# Antibody mutants against a DUF2188 domain-containing protein

The target is a DUF2188 domain-containing protein from Alphaproteobacteria, and the binder is an antibody Fv.

Target sequence: MTTAIFIVIFARKKWWIDLNGKTKGPFVTMDGAQQEAVALASGFAKDGRRAEVQVAEPGEKRRIVYQSSDIGMLGRAAALTNH

Starting design: VH: QVQLQQSGPRLVRPSQTLSLTCAISGDSITNIAYGWNWIRQSPSRGLEWLGYTYYDDKWNNDYAVSVKSRITVNPDTSRNQFTLQLNSVTPEDTALYYCARGGGTGSFDYWGQGTLVTVSS VL: QSALTQPASVSGSPGQSITISCTGTSSALGYYNSVSWYQQHPDKAPKVLLYYNDFRPSGVSSRFSGSKSGNTASLTISGLQAEDQADYHCSSLLTGSIRVFGGGTKLTVL

Predicted complex (target, then binder):
Amino acid sequence: MTTAIFIVIFARKKWWIDLNGKTKGPFVTMDGAQQEAVALASGFAKDGRRAEVQVAEPGEKRRIVYQSSDIGMLGRAAALTNH
Amino acid sequence: QVQLQQSGPRLVRPSQTLSLTCAISGDSITNIAYGWNWIRQSPSRGLEWLGYTYYDDKWNNDYAVSVKSRITVNPDTSRNQFTLQLNSVTPEDTALYYCARGGGTGSFDYWGQGTLVTVSS
Amino acid sequence: QSALTQPASVSGSPGQSITISCTGTSSALGYYNSVSWYQQHPDKAPKVLLYYNDFRPSGVSSRFSGSKSGNTASLTISGLQAEDQADYHCSSLLTGSIRVFGGGTKLTVL
């Protein structure tokens, strides 16, 4: 069971999307790359796969900006039921 | 499947130009997602990135400071290959030379087979 | 003389865990730099094990893991096996698109 992790990165003066070492791009802006990465990850989630988007902005800690909710949905549902 | 196949002479005299070629199959050299790199390896210095060529509206290069004055990396789109030229070589340039594909991650996912080049009088 | 420093050699026994360090200046391996790791068997080209400090491409064993804290990156190999005997290289992307490698570490499995 493997979560698909899309990473938005800056290299060669452009933004790129990485999935498992394979690169898509270039994008002129971080927001453009991020929007496309979230769209790709959402497609994985619709197919029942776990997916996540991270942004590796230069000078910042890597951050998660999207996670599929299939595990989180189960955890949230369990928490709501038990509250 | 991506494959990088190297060719070029294995012996070069001091002061001459070292020239190596890397032929690409399974990908296009004009794939803008990747850059096309030369890396060398010697017992004394380990792995050393030399430079690359990449397409972004035009062909571009970046080179390691240590060789910048002597190096040229050129694409050849018609043959789907790229070359290394290193001028004015000395015995210090004796090494195993690799070509490699580098993605936006900066990692090198495909490597050529390597060419051992000896620079000797 | 490399901008990244690795131990020249490390050793371990089958089944043990070992860690290989890669240390640099803040410009070579600081907060803003990410590290990749390569395994190289004799007479073979290097093969990428990890990138972005701790991400593993598919096909690479989960026994390989990575971390980075301060100006030091680490490769950990758990459940050491005889085939893990190889050279290991760290690499970082410097400012200006310049790339550097560490001096390499020879791992011996005893």

The site combines target strands, which carry Ile5, Ile7, Ile9, Ala11, Lys14, Trp16, Asp18 and Thr23, with loop residues including Arg12, Asn20, Gly21, Pro26, Pro58, Gly59 and Arg62. Antibody residues are marked HC (heavy chain) or LC (light chain) and numbered sequentially along each chain; unmarked residues belong to the target.

All structures are computed, and each change is judged by how a prediction model scores the interface, with nothing measured. Every mutant is made from and compared with the current lead, initially the starting design.

## CDR-L1 and the loop at Pro58 and Gly59

What happens when LC Tyr32Asp replaces an aromatic ring with a short acidic side chain?

Result: Predicted binding is essentially unchanged, and the starting design remains the current lead. The tyrosine rests against Pro58, whereas the aspartate hydrogen-bonds to the backbone of Gly59. The polar contact may make up for the lost packing.

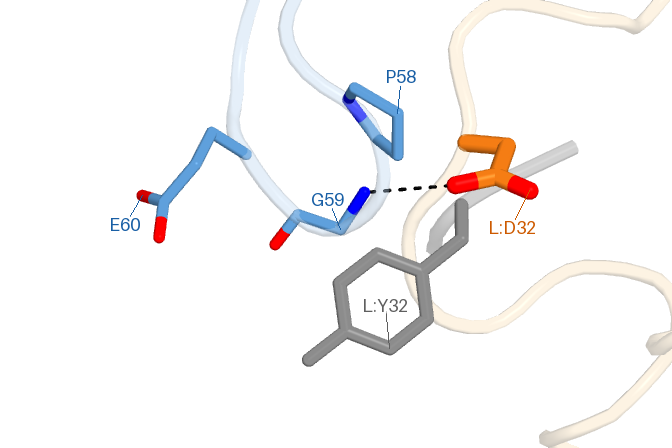
LC Tyr32Asp beside target Pro58, Gly59 and Glu60, with the old side chain gray, the new one orange and target residues blue. These views use one predicted model apiece and draw its polar contacts as dashes; the text follows the consensus of the predictions, so the two can differ.

How does a hydrophobic side chain fare at the same position, in LC Tyr32Leu?

Result: Predicted binding is reduced, so the change is dropped. The model cannot place this mutant reliably, leaving the fate of the Pro58 contact unknown. One possibility is that leucine offers neither the flat ring of tyrosine nor the hydrogen bonding of aspartate.

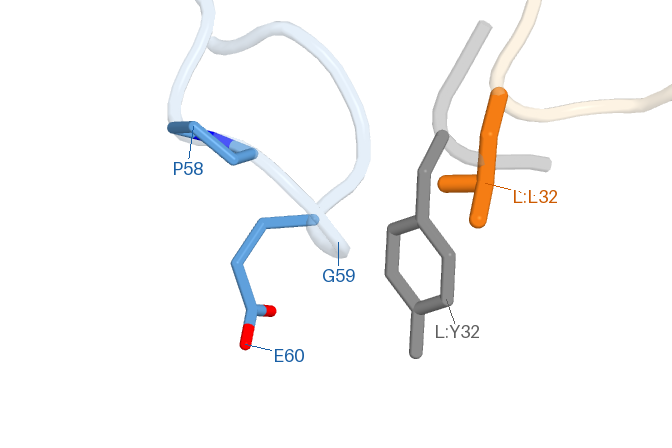
LC Tyr32Leu with target Pro58, Gly59 and Glu60.

What does LC Tyr31Phe do by removing the hydroxyl from the neighboring tyrosine?

Result: The mutant scores about level with the current lead and is not adopted. LC Tyr31 lies against Gly59. Phenylalanine keeps the ring, which hints that the hydroxyl is dispensable, but its modelled position is too uncertain to confirm the same contact.

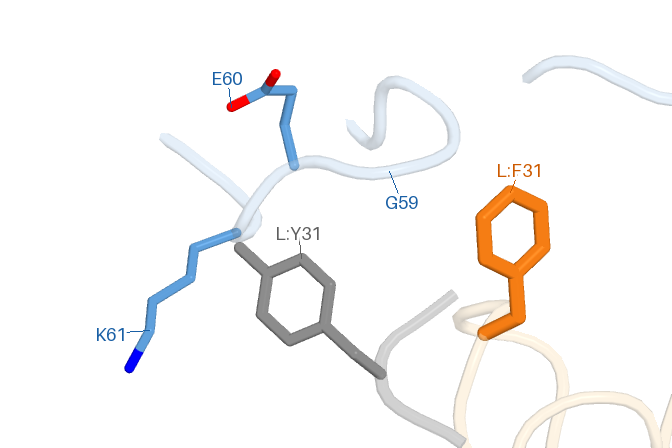
LC Tyr31Phe, overlaid on the earlier design's pose, near target Gly59, Glu60 and Lys61.

## Contacts across the strands and flanking loops

What is the combined effect of LC Tyr51Glu in the framework and LC Tyr52Thr in CDR-L2?

Result: The pair is predicted to impair binding, and both tyrosines stay. LC Tyr51 lies against Asp18, Asn20 and Gly21, hydrogen-bonding to Asp18 and to the backbone of the other two. LC Tyr52 covers Ile7, Ile9 and Arg62 and makes a backbone hydrogen bond to Arg62. The new contacts are uncertain. Lost ring packing and a negative charge near Asp18 are plausible causes, but the two changes cannot be judged separately.

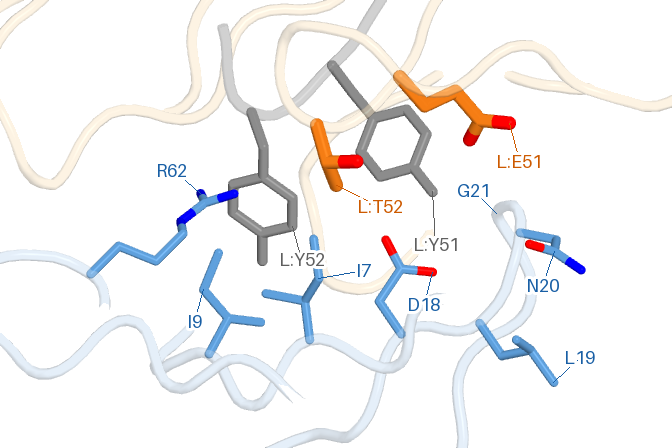
LC Tyr51Glu and LC Tyr52Thr among target Ile7, Ile9, Asp18, Asn20, Gly21 and Arg62.

How does the design respond to HC Gly35Tyr in CDR-H1 together with LC Tyr31Asp?

Result: Predicted affinity is lower, and neither change is kept. In the current lead, HC Gly35 only grazes Arg12, while LC Tyr31 meets Gly59. The mutant adds bulk at one site and trades a ring for a charge at the other. Without a dependable structure, the contacts do not show which matters.

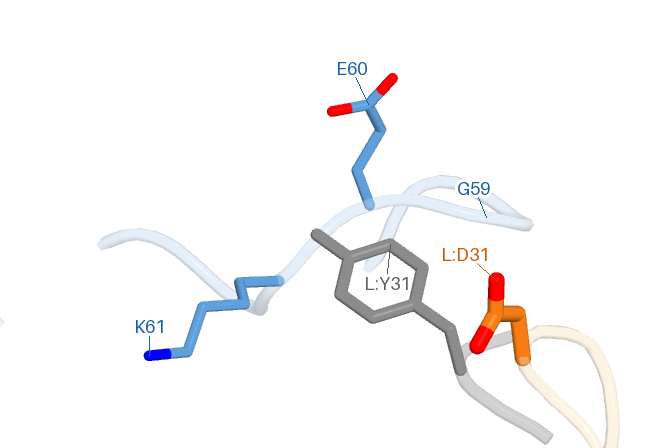
LC Tyr31Asp near target Gly59, Glu60 and Lys61.

Where does a mutant combining LC Tyr31Phe and LC Tyr51Asp rank?

Result: It scores below the current lead and is set aside. Its contacts cannot be assigned, but LC Tyr31Phe alone is about neutral, which points to LC Tyr51Asp. Aspartate is probably too short to reproduce the tyrosine's contacts with Asp18, Asn20 and Gly21, and it may repel Asp18.

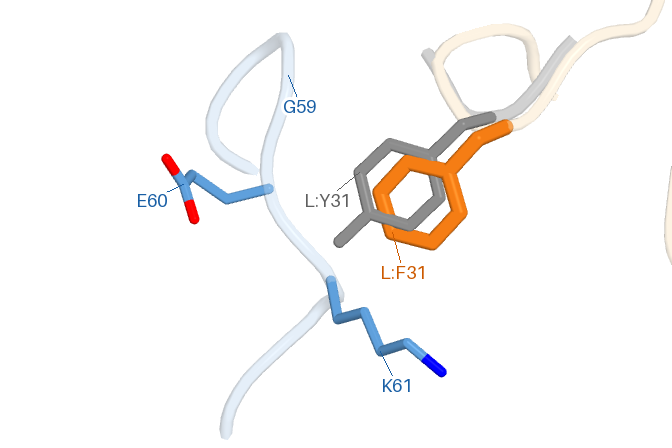
LC Tyr31Phe in the double mutant, overlaid on the earlier design's pose, with target Gly59, Glu60 and Lys61.

What follows when LC Ser58Lys puts a long, positive side chain in CDR-L2?

Result: The mutant is inferior by the score, so serine stays. LC Ser58 hydrogen-bonds to Asn20 through both backbone and side chain. Lysine may be unable to keep that close-range arrangement, although the model gives no trustworthy placement for it.

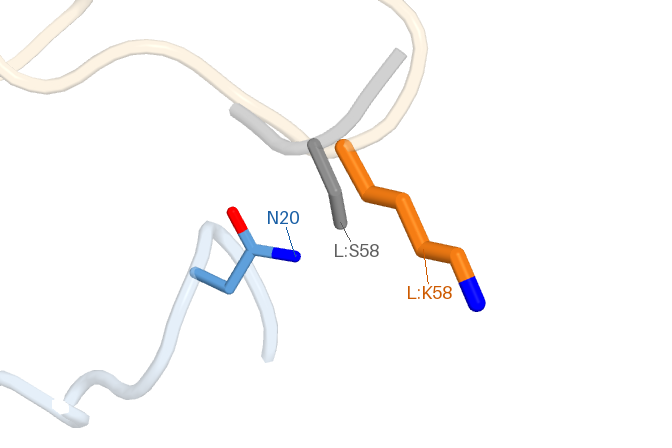
LC Ser58Lys, overlaid on the earlier design's pose, beside target Asn20.

Back in CDR-L1, how does the smaller, polar ring of LC Tyr31His compare?

Result: Predicted affinity is about the same, and the current lead stands. Where tyrosine simply leans on Gly59, histidine touches both Pro58 and Gly59 and hydrogen-bonds to the Gly59 backbone through its main chain and side chain. Elsewhere, LC Tyr51 loses its packing against Asp18, which may offset these additions.

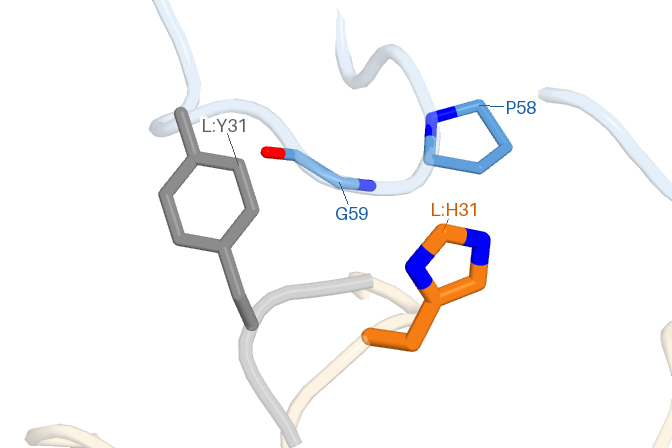
LC Tyr31His with target Pro58 and Gly59, the old binder overlaid on the new pose.

## The heavy-chain loops near Arg12 and Trp16

What does HC Gly104Val do by adding a branched side chain to CDR-H3?

Result: Predicted binding is greatly improved, and this mutant becomes the current lead. Glycine offers a backbone hydrogen bond to Thr23, whereas valine nestles against Ile9, Ala11 and Trp16. HC Ile32 also gains contact with Trp16, while packing is lost between HC Tyr52 and Arg12 and between LC Tyr52 and Ile7. The likely benefit is that valine buries a hydrophobic patch that glycine cannot cover.

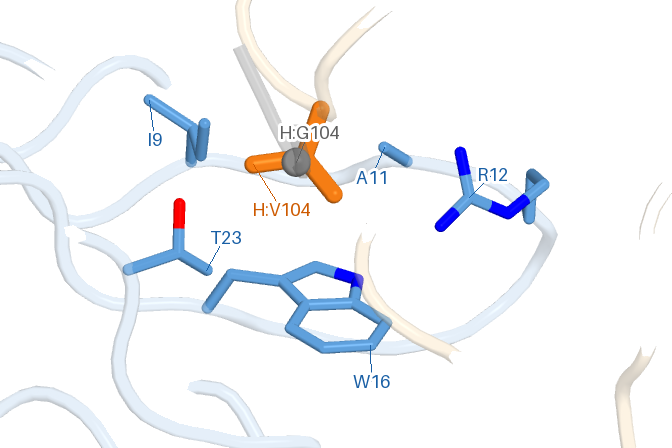
HC Gly104Val among target Ile9, Ala11, Arg12, Trp16 and Thr23.

How does enlarging a CDR-H1 ring with HC Tyr34Trp affect this design?

Result: The score hardly moves, and the change is not carried forward. Either ring makes only glancing contact with Arg12 and Gly21, so the extra surface seems to go unused. HC Tyr52 regains its contact with Arg12 without evident benefit.

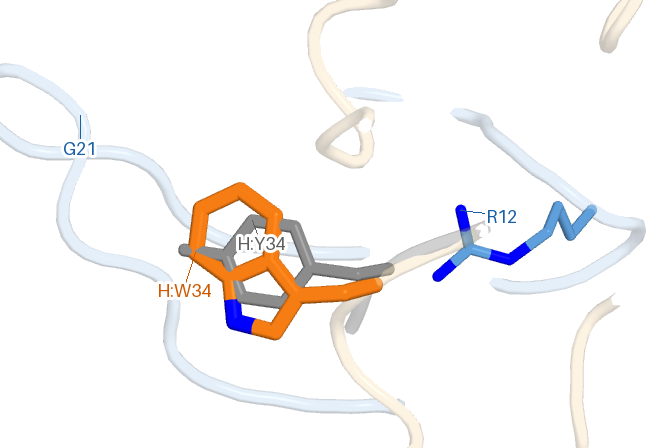
HC Tyr34Trp near target Arg12 and Gly21.

## Around Arg12 and Arg62

What happens when HC Tyr34Asp and LC Asn33Asp add a negative charge to each chain?

Result: Predicted affinity is higher, and both changes join the current lead. Before and after, HC position 34 only brushes Arg12, and LC position 33 in CDR-L1 only brushes Arg62. The new contacts arise elsewhere: HC Gly102 makes a backbone hydrogen bond to Arg12, HC Val104 reaches Thr23, and LC Tyr52 returns to Ile7. Attraction between the aspartates and the arginines may contribute, but neither change can be credited alone.

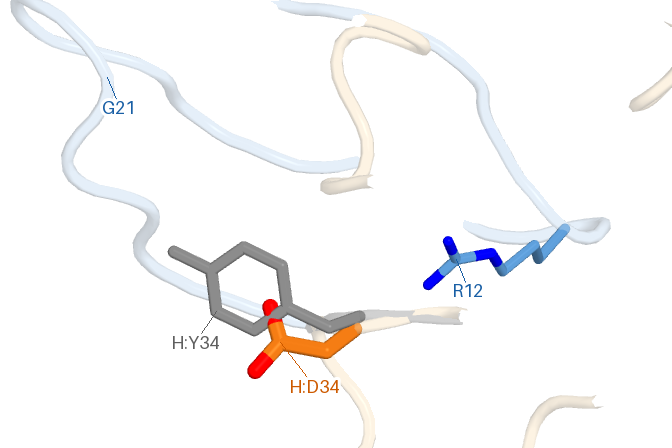
HC Tyr34Asp near target Arg12 and Gly21.

What comes of LC Asn53Val, which swaps an amide for a nonpolar branch in CDR-L2?

Result: The mutant scores above the current lead and replaces it. Both side chains have only marginal contact with Arg62, so the effect looks indirect. LC Asp33 now forms a salt bridge with Arg62, perhaps because valine shifts the loop. This comes despite the loss of LC Phe55 packing against Arg62 and of backbone hydrogen bonds from HC Gly102 to Arg12 and from LC Ser58 to Asn20.

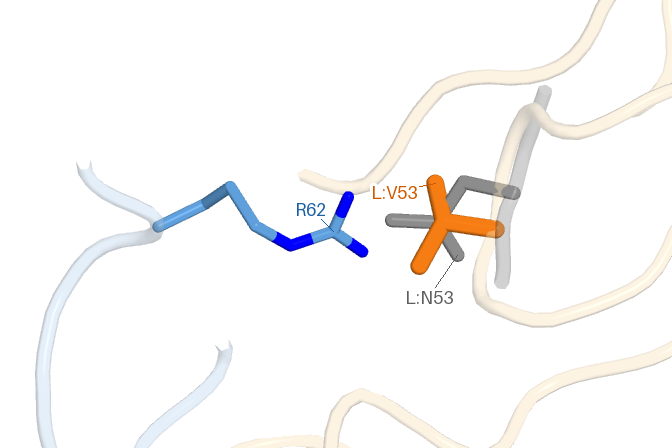
LC Asn53Val beside target Arg62.

## Aromatic side chains in and beside CDR-H2 and CDR-L2

How do HC Tyr54His and LC Tyr51Ser perform together?

Result: Predicted binding is sharply reduced, and the pair is rejected. The histidine in CDR-H2 still lies against Arg12, as the tyrosine does. The serine has no stable contact with the target, giving up the packing against Asp18 and the hydrogen bonds to Asp18 and the Gly21 backbone. HC Val104 also loses Ala11. These contacts suggest that LC Tyr51Ser is the costlier change, though it is not tested alone.

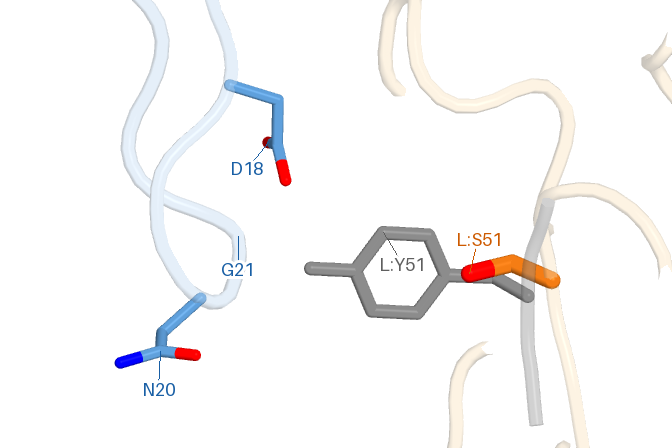
LC Tyr51Ser with target Asp18, Asn20 and Gly21.

What is the effect of exchanging a ring for a flexible, charged chain in LC Tyr52Lys?

Result: This mutant scores far below the current lead and is discarded. Lysine keeps the contact with Ile9 and the backbone hydrogen bond to Arg62, but loses the tyrosine's contacts with Ile7 and Ala56. LC Tyr31 also loses its Pro58 packing and its backbone bond to Gly59. New contacts from HC Ala33 to Trp16, LC Tyr32 to Gly59 and LC Phe55 to Arg62 do not compensate. A nonpolar surface beside an arginine probably suits a broad ring better than another positive charge.

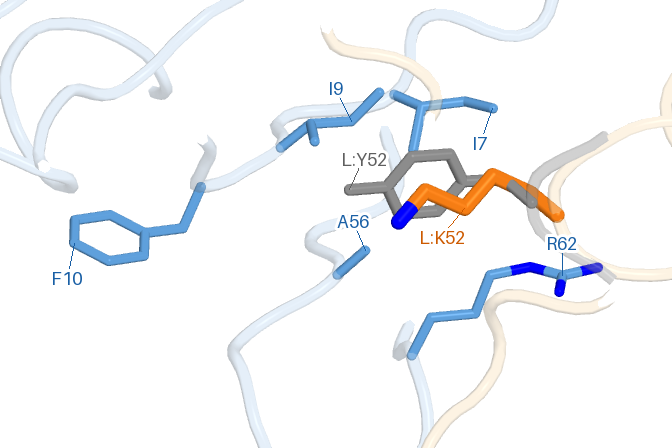
LC Tyr52Lys among target Ile7, Ile9, Phe10, Ala56 and Arg62.

Further along CDR-L2, what does LC Phe55Arg do?

Result: Predicted binding is roughly unchanged, so phenylalanine stays. Its ring sits against Ile5 and Ile7. Arginine keeps the Ile7 contact, hydrogen-bonds to the Ile5 backbone and forms a salt bridge with Asp18, apparently an even trade of packing for polar interactions.

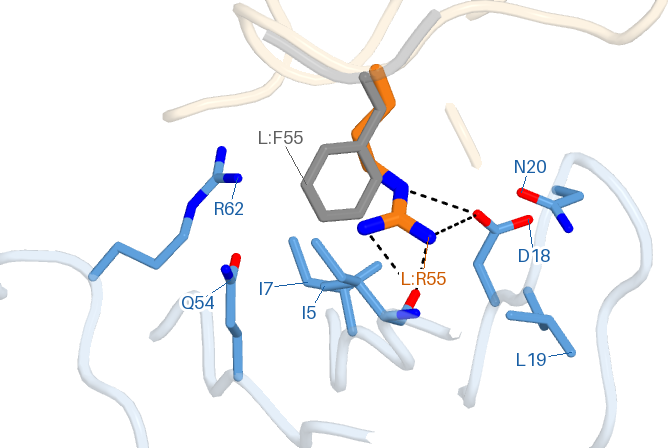
LC Phe55Arg with nearby target residues, including Ile5, Ile7 and Asp18.

## CDR-H1 beside Trp16 and Pro26

How does shortening a side chain by one carbon, in HC Ile32Val, affect the ranking?

Result: The mutant scores about the same as the current lead and is not adopted. Valine preserves the backbone hydrogen bond to Arg12 and the contact with Trp16 but no longer reaches Pro26, which suggests that the proline contact adds little.

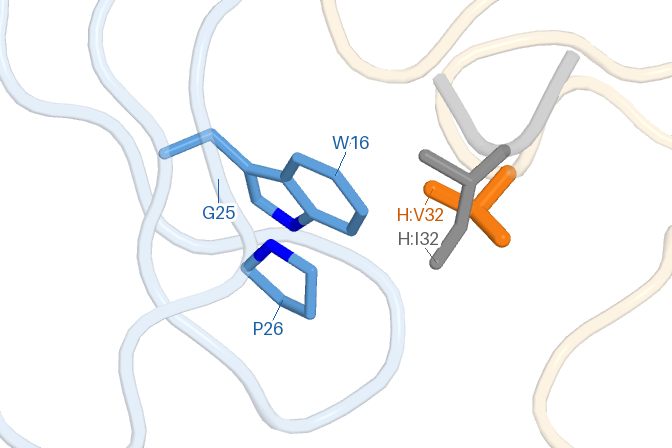
HC Ile32Val beside target Trp16, Gly25 and Pro26.

## The whole interface

The best design of the series carries HC Tyr34Asp, HC Gly104Val, LC Asn33Asp and LC Asn53Val. It scores far above the starting design, and its interface is predicted with confidence.

Final design: VH: QVQLQQSGPRLVRPSQTLSLTCAISGDSITNIADGWNWIRQSPSRGLEWLGYTYYDDKWNNDYAVSVKSRITVNPDTSRNQFTLQLNSVTPEDTALYYCARGGVTGSFDYWGQGTLVTVSS VL: QSALTQPASVSGSPGQSITISCTGTSSALGYYDSVSWYQQHPDKAPKVLLYYVDFRPSGVSSRFSGSKSGNTASLTISGLQAEDQADYHCSSLLTGSIRVFGGGTKLTVL

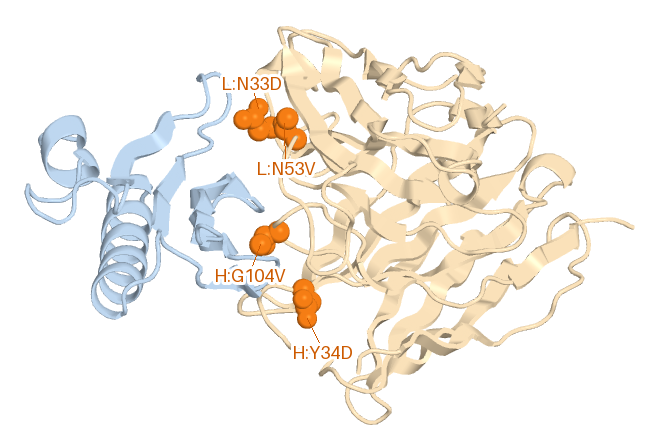
The final complex, with the target pale blue, the binder pale orange and side chains that differ from the start as orange spheres.

The predictions favor hydrophobic cover for the target's strands. The clearest case is a small branched side chain at HC position 104, where valine finally contacts Ala11, Arg12, Trp16 and Thr23. They also favor keeping LC Tyr52 over Ile7, Ile9 and Ala56, and serine at LC position 58. LC Tyr51 appears important for its bonds to Asp18 and Gly21, although it is only ever replaced alongside another change.

Around this core, the favored design meets positive target residues with acids. HC Asp56 pairs with Lys14, LC Asp33 and LC Asp54 pair with Arg62, and HC Asp34 makes a backbone hydrogen bond to Arg12. Valine is preferred to asparagine at LC position 53, probably for an indirect reason.

There is predicted latitude for phenylalanine or histidine at LC position 31, aspartate at LC position 32, arginine at LC position 55 and valine at HC position 32. The predictions argue against leucine at LC position 32, lysine at LC positions 52 and 58, and probably small or acidic side chains at LC position 51.